# Side-chain swaps in a minibinder against an SMI1/KNR4 family protein

Target, an SMI1/KNR4 family protein: MYLDKAKKLLPRFIQLMQEKGITQQYEPCTEETVEQIEQFIGLPLPVAYREFLLWVGEECYFMDEIGMPFYSSEKADLRKDALRILKMNEATDTLPDDAIVAFIFDEVTEFAFIRAFEGDNPPVHYFGGMEANGESVITWNWFPTIEDLCIDRMETIVRQLYSRHNRLCV

Starting minibinder: SKKERKKTFREIWDDFEELVENGLNDKDELMKKLTEKFPDYYDFIEKLVNRYFKVKKIRKKKKKKKKGKR

Co-folded model of the target and the binder:
């Protein structure tokens, strides 16, 4: 559907991580869990995000490598976490009403979100903290799609471990 | 577990906010109080506290730059 390329790359990525002795875990959300997440958020989930959750929403090593996502079966208030991050960094941007926070990174200084009303395969937006010049703003359209983010995470990890050669995409 | 870690991160953040709201403004004392209660989370606490004071430092530097522009 929207994640087919990322799904096809995952077996090769798993192999490359295994060659480096890296322990990985990938677990889908159940349909019931996705419904609970949607009810908790109170917004319709974009199709691509629902697809991500049903693919690796409980456990996803390549997202966990840069942080610990808090989007699985737990009814966690990820929007509250994102608002705390914005407040701590004195951000001048606010979250739109239709924001769905997808990832809170383990260092609690960063998050990524999509917007429920930007279509079935929406762009991914990002907040990474206050910059040295005092700017504390959202990076809109950080990636055009969730799939692009997934592929970028896998490629970045491979390049870091394999001396900048992109062995993921041949 | 990831669920237990998520809950603990929020507890640490709640305690951090309460300490700051009650006037604690010393990095070493914040680190001491939080790490005594959550000893297994030293790295997370350090990043949280360091980020807080980094933001304060940048903001103070920006205010000083505006006032001293002549």
């Amino acid at each position: 559907m929207y994640l087919d390329k990322a799904k096809k790359l995952l077996p090769r990525f798993i192999q490359l991580m295994q060659e480096k002795g890296i322990t990985q875990q990938y677990e889908p959300c159940t349909e019931e869990t996705v419904e609970q997440i949607e009810q908790f958020i109170g917004l319709p989930l974009p199709v691509a995000y629902r697809e991500f959750l049903l693919w690796v929403g409980e456990e996803c090593y390549f997202m966990d490598e840069i942080g610990m996502p808090f989007y699985s079966s737990e009814k966690a208030d990820l929007r509250k976490d994102a608002l705390r991050i914005l407040k701590m960094n004195e951000a001048t941007d606010t979250l739109p009403d239709d924001a769905i926070v997808a990832f809170i990174f383990d260092e609690v200084t960063e998050f990524a979100f999509i917007r429920a009303f930007e279509g079935d395969n929406p762009p991914v937006h990002y907040f990474g903290g206050m910059e040295a010049n005092g700017e504390s703003v959202i990076t809109w359209n950080w990636f055009p799609t969730i799939e692009d983010l997934c592929i970028d995470r896998m490629e970045t990890i491979v390049r870091q471990l394999y001396s900048r050669h992109n062995r993921l995409c041949v | 577990s990831k669920k237990e870690r998520k809950k603990t991160f929020r507890e640490i953040w709640d305690d951090f906010e309460e300490l700051v709201e009650n006037g604690l403004n010393d990095k070493d004392e914040l680190m001491k109080k939080l790490t005594e209660k959550f000893p297994d989370y030293y790295d997370f606490i350090e990043k949280l506290v360091n980020r807080y004071f980094k933001v304060k430092k940048i903001r103070k530097k920006k205010k000083k730059k505006k006032k001293g522009k002549r």

All structures and binding outcomes here were computed rather than measured.

## Step 1: Tyrosine 52 to tryptophan

The binder's tyrosine 52 was changed to tryptophan, and predicted binding stayed about the same. Either ring only grazed the target's Met88, so the larger one apparently found no extra surface to cover. Elsewhere, binder Lys3 lost its hydrogen bond to target Ser73. The starting design remained the baseline, the best design so far.

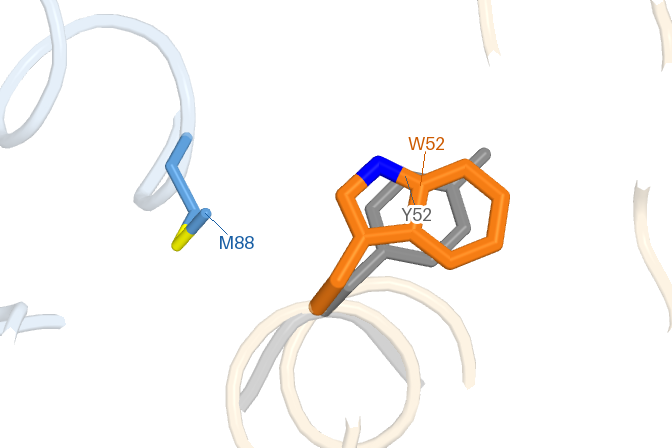
Tyrosine 52 to tryptophan beside target Met88, with the old side chain gray, the new one orange and the target blue. Only one of the repeated predictions is pictured each time, with dashes for its possible hydrogen bonds; the text counts only contacts that most of the models share.

## Step 2: Lysine 6 to serine, lysine 54 to tyrosine

Grafting lysine 6 to serine and lysine 54 to tyrosine onto the baseline improved its predicted grip. In the binder's first helix, position 6 traded a salt bridge with target Glu74 for packing against Pro69. In the third helix, where Lys54 had lacked a lasting partner, tyrosine hydrogen-bonded to the backbone of target Ala132. Binder Arg51 also gained a hydrogen bond to the backbone of target Met130. Better anchoring to that loop may have helped, though neither swap was tested alone. Both were carried forward.

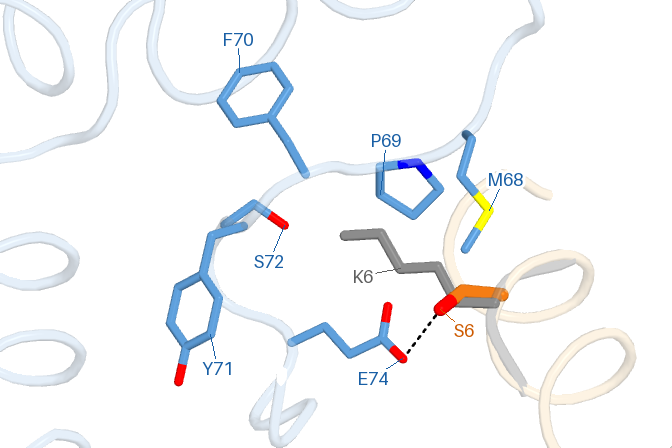
Lysine 6 to serine, with target Pro69 and Glu74.

## Step 3: Arginine 10 to asparagine, arginine 51 to alanine, tyrosine 54 and isoleucine 58 to phenylalanine

For predicted binding, these four swaps together were harmful, and none was kept. Binder Arg10 had formed a salt bridge with target Asp81, while Arg51 had packed against target Met88 and hydrogen-bonded to Asn89 and the Met130 backbone. Their shorter replacements scarcely reached the target. Both phenylalanines lay against target Met130, but Phe54, lacking a hydroxyl, lost the bond to Ala132. The new packing probably could not repay the lost polar contacts.

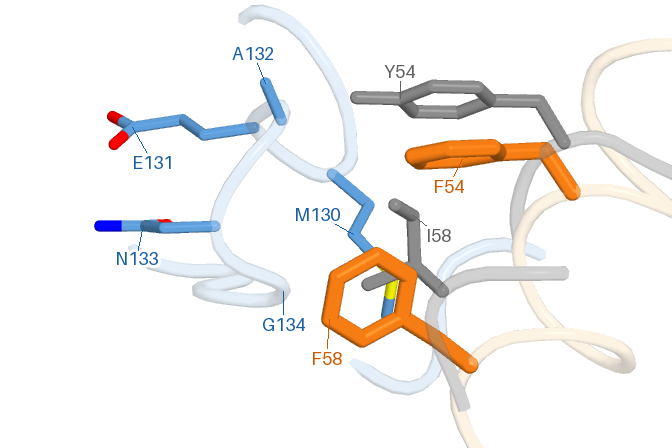
Isoleucine 58 and tyrosine 54 to phenylalanine, with target Met130 through Gly134.

## Step 4: Phenylalanine 9 to valine

Judged against the baseline, phenylalanine 9 to valine conferred improved binding in the model. The ring had rested on target Met68, whereas valine packed against target Val108. Farther off, binder Arg59 gained packing with target Glu90, and binder Lys3 lost its packing with Glu74. A compact hydrophobic side chain may have let the first helix seat more comfortably. Val9 joined the baseline.

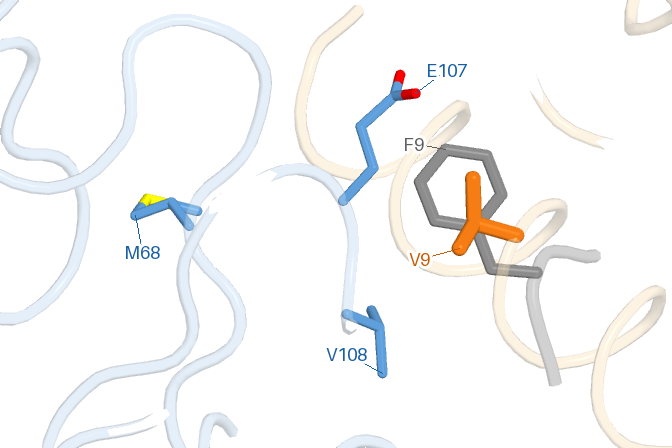
Phenylalanine 9 to valine, with target Met68, Glu107 and Val108.

## Step 5: Arginine 10 to leucine, glutamate 17 to glutamine

Due to arginine 10 to leucine and glutamate 17 to glutamine, the predicted interaction was severely undermined. Leucine could not replace the salt bridge to target Asp81. Glutamine still lay against target Arg84, but offered a neutral hydrogen bond in place of a salt bridge. Lost charge pairing was the likely cause, with each swap's share unresolved. Both were discarded.

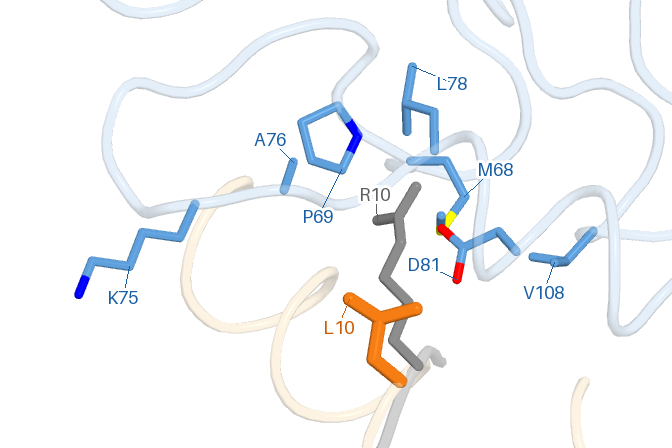
Arginine 10 to leucine, with target Ala76, Leu78 and Asp81.

## Step 6: Tryptophan 13 to glutamate

Against the target, tryptophan 13 to glutamate made for a far worse predicted binder and was dropped. The indole had spanned target Arg84, Ile85, Met88 and Val108 and hydrogen-bonded to the Val108 backbone. Glutamate formed a salt bridge with Arg84, but gave up most of that packing and sat near the like charge of target Asp81. Binder Arg51 also lost its bond to the target's Met130 backbone. The site appeared to need broad nonpolar coverage more than another ion pair.

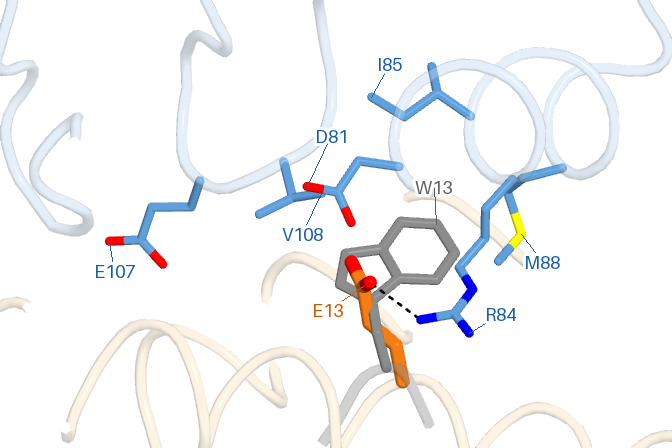
Tryptophan 13 to glutamate, with target Asp81, Arg84, Met88 and Val108.

## Step 7: Lysine 56 to tyrosine

The binder's lysine 56 was changed to tyrosine, with essentially no effect on computed binding. Lysine had only brushed target Glu90, and tyrosine found no stable partner, suggesting a position with little role in recognition. The baseline stood.

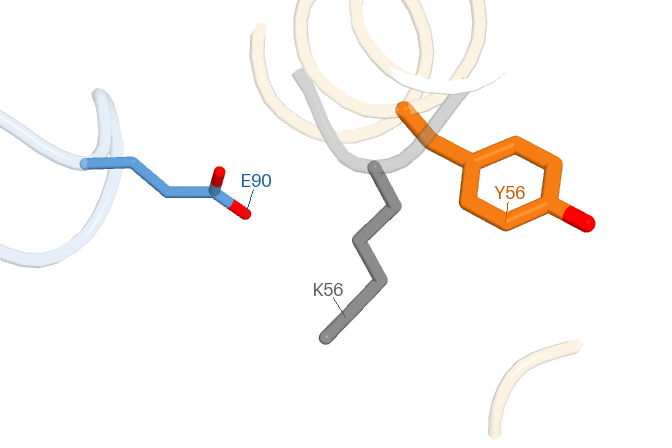
Lysine 56 to tyrosine, with target Glu90.

## Step 8: Glutamate 17 to tyrosine, phenylalanine 44 to histidine, lysine 47 to arginine, arginine 59 to glutamine

Grafting these four swaps onto the baseline greatly loosened its predicted grip, and they were set aside. Binder Tyr17 packed against target Arg84 and Met88 and bonded to the Arg84 backbone, while binder His44 added a hydrogen bond to target Glu107. However, positions 17, 47 and 59 lost their salt bridges to target Arg84, Asp106 and Glu90, respectively. The new neutral contacts seemed poor compensation, although no single swap could be blamed.

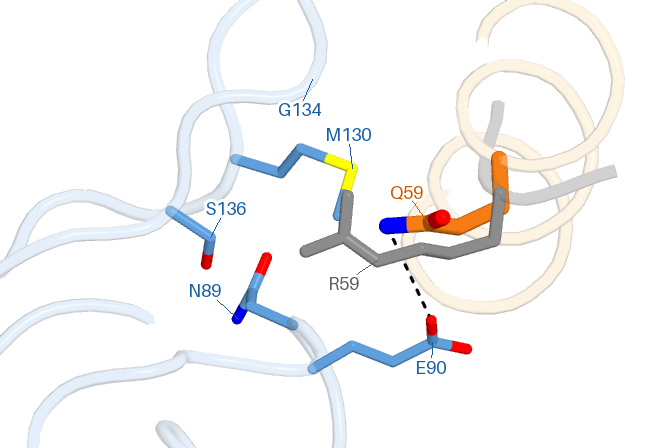
Arginine 59 to glutamine, with target Glu90, Met130 and Gly134.

## Step 9: Arginine 59 to phenylalanine

For predicted binding, arginine 59 to phenylalanine was practically inconsequential. The ring kept the packing against target Glu90 but lost the salt bridge, the contact with Met130 and the hydrogen bonds to the Glu90 and Gly134 backbones. Binder Lys62 took over bonding to Gly134, perhaps cushioning the loss. Arg59 stayed in the baseline, though it looked less essential than its contacts implied.

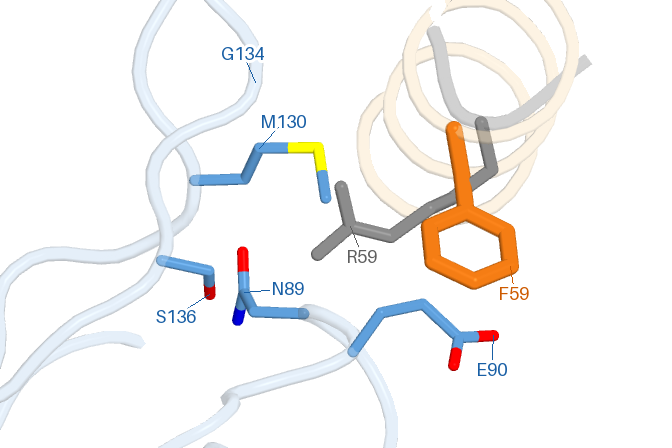
Arginine 59 to phenylalanine, with target Glu90, Met130 and Gly134.

## Step 10: Glutamate 17 to asparagine

Compared with the baseline, glutamate 17 to asparagine conferred sharply diminished binding in the model and was rejected. The shorter, neutral amide still touched target Arg84, but the salt bridge was gone. Other contacts rearranged: binder Lys2, Ser6 and Arg10 gained partners, while Val9 and Leu48 came away from target Val108 and Met88, respectively. This lone swap pointed to a need for the acid at position 17, which could also account for much of the decline in steps 5 and 8.

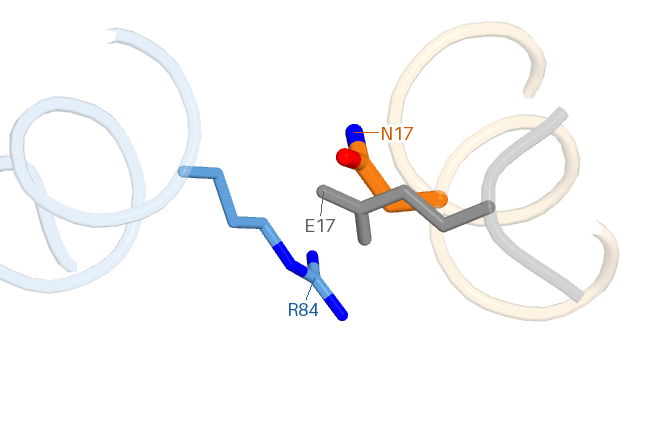
Glutamate 17 to asparagine, with target Arg84.

## Step 11: Lysine 47 to arginine

After lysine 47 to arginine, the predicted interaction was largely undisturbed. Both side chains formed salt bridges with target Asp106 and Glu107, so this acidic patch seemed to accept either positive group. The baseline retained lysine.

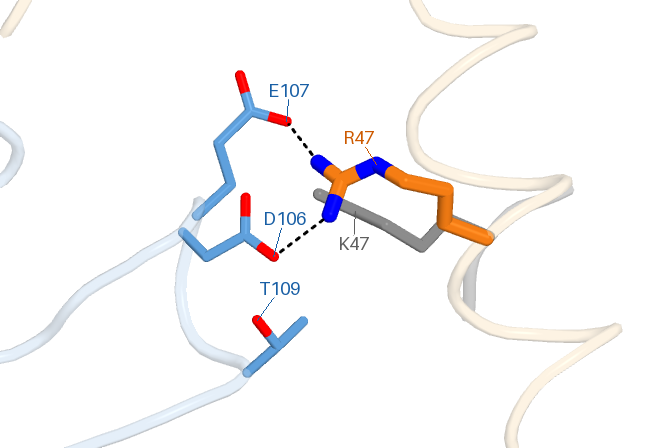
Lysine 47 to arginine, with target Asp106 and Glu107.

## Step 12: Lysine 3 to glutamate, arginine 5 to lysine

Lysine 3 to glutamate and arginine 5 to lysine made for a binder of much the same predicted strength, and neither was adopted. Positions 3 and 5 lost salt bridges to target Glu58 and Glu107, respectively, while binder Lys5 settled against target Gly67 and binder Arg10 against Ala76. Ion pairs this near the binder's amino terminus apparently contributed little or were easily offset.

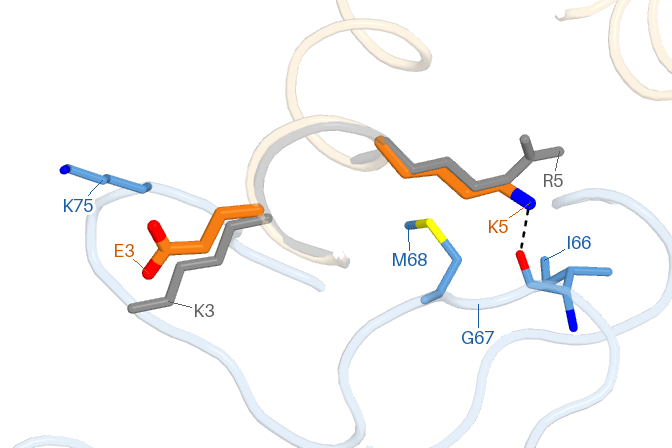
Lysine 3 to glutamate and arginine 5 to lysine, with the old binder overlaid on the new pose near target Ile66, Gly67, Met68 and Lys75.

## Step 13: Lysine 2 to arginine

The binder's lysine 2 was changed to arginine, and computed binding hardly differed. Lysine had bonded to the backbone of target Glu65 and lain against Ile66 and Gly67; arginine instead paired with target Glu59. The exchange seemed an even one, and the baseline was left alone.

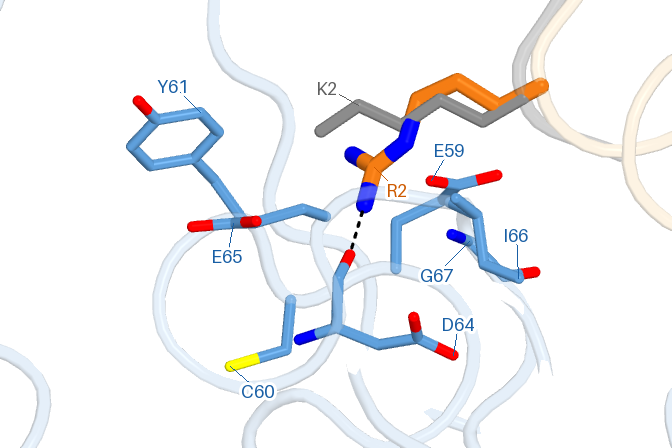
Lysine 2 to arginine, with target Glu59, Glu65, Ile66 and Gly67.

## Step 14: Tryptophan 13 to glutamine, isoleucine 58 to methionine, arginine 59 to glycine, lysine 62 to arginine

Adding these four swaps to the baseline loosened its predicted grip, so they were not kept. Binder Gln13 hydrogen-bonded to target Arg84 and the Val108 backbone but lost the packing against Ile85, Met88 and Val108. Binder Leu48 and Arg51 also came off Met88. Farther along the binder, Met58 still met target Met130, and Arg62 took over the salt bridge to target Glu90 that Gly59 could not make. Lost nonpolar coverage was a plausible cause, as in step 6, though glycine may also have weakened the helix.

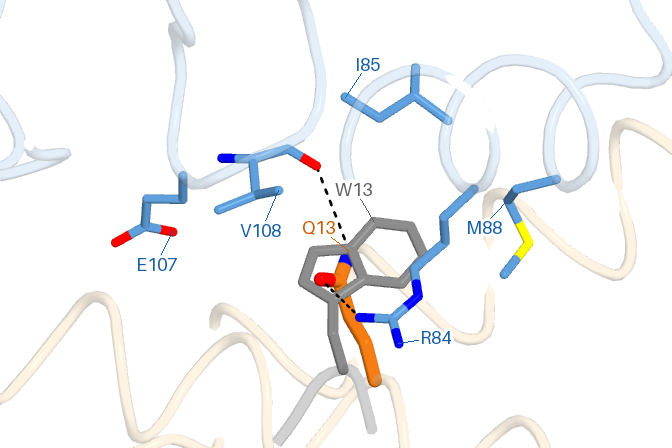
Tryptophan 13 to glutamine, with target Arg84, Ile85, Met88 and Val108.

## Step 15: Asparagine 25 to threonine, isoleucine 58 to valine, arginine 59 to lysine, lysine 65 to proline

For predicted binding, these four swaps together were beneficial, and all entered the baseline. Binder loop positions 25 and 65 had no persistent contact with the target before or after. Val58 packed against target Met130 as isoleucine had. Lys59 kept arginine's packing with target Glu90 and Met130 but none of its polar bonds, and binder Lys3 lost its salt bridge to Glu58. The contacts did not explain the gain.

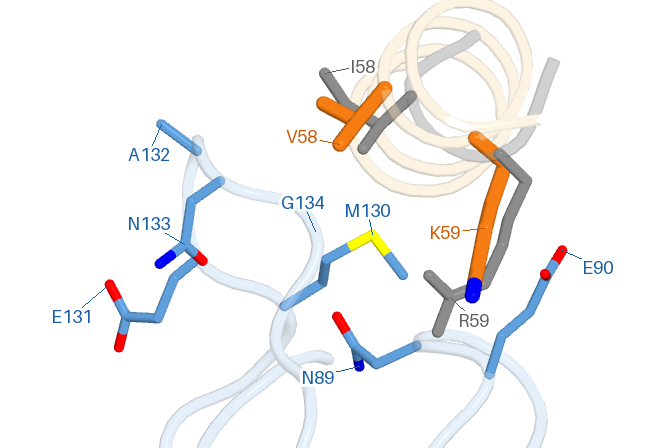
Arginine 59 to lysine and isoleucine 58 to valine, with target Glu90 and Met130.

## Step 16: Lysine 7 to asparagine, leucine 48 to arginine

Judged against the baseline, lysine 7 to asparagine with leucine 48 to arginine conferred much weaker predicted binding, and both were discarded. Where binder Lys7 had skimmed target Glu74, asparagine bonded to Ser73 and packed against Lys75. Binder Leu48 had touched both target Met88 and Val108, but arginine kept only Met88. The binder shifted, its Glu21 gaining a salt bridge to target Lys87 as its Lys47 lost the one to Glu107. A charge on this nonpolar patch was the likelier culprit, though the swaps were not separated.

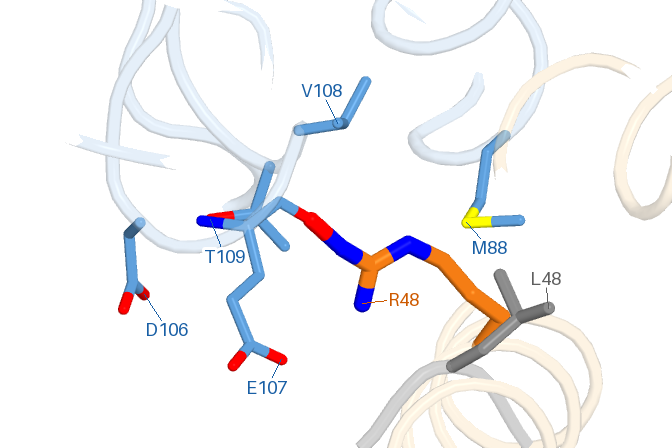
Leucine 48 to arginine, with target Met88, Glu107 and Val108.

## The resulting design

The best design emerged from step 15 and was predicted to bind far better than the start. Its new residues were Ser6, Val9, Thr25, Tyr54, Val58, Lys59 and Pro65.

Final sequence: SKKERSKTVREIWDDFEELVENGLTDKDELMKKLTEKFPDYYDFIEKLVNRYFYVKKVKKKKKKPKKGKR

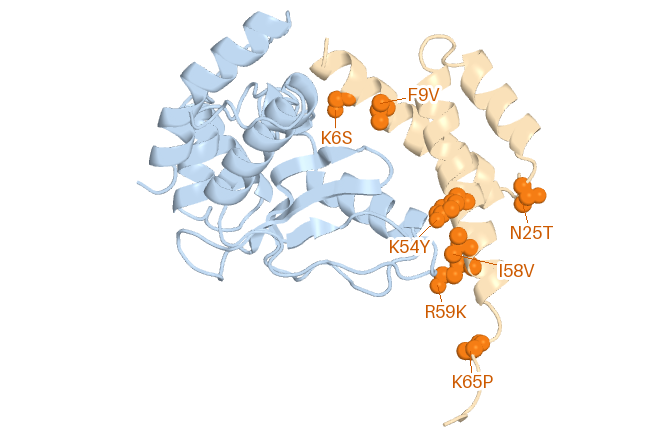
The final complex, with the target pale blue, the binder pale orange and side chains that differ from the start as orange spheres.

## What this target wanted from a binder

The predictions favored a nonpolar center bordered by complementary charges. Binder Trp13 and Leu48 covered target Met88 and Val108, supported by Phe16, Phe44 and Tyr52. The best-supported ion pair joined binder Glu17 to target Arg84, which binder Asp14 also engaged. Either lysine or arginine at position 47 suited target Asp106 and Glu107, and compact valine was preferred to phenylalanine at position 9.

Evidence from grouped swaps also favored keeping binder Arg10 opposite target Asp81, binder Arg51 against target Met88, Asn89 and the Met130 backbone, and the binder's Ser6 and Tyr54 together. Binder positions 2, 3, 5, 56 and 59 tolerated the changes tried in single or paired swaps, even where salt bridges were lost.

The predictions argued most clearly against neutralizing Glu17 or replacing Trp13 with a smaller polar residue, and more tentatively against placing a charge at position 48.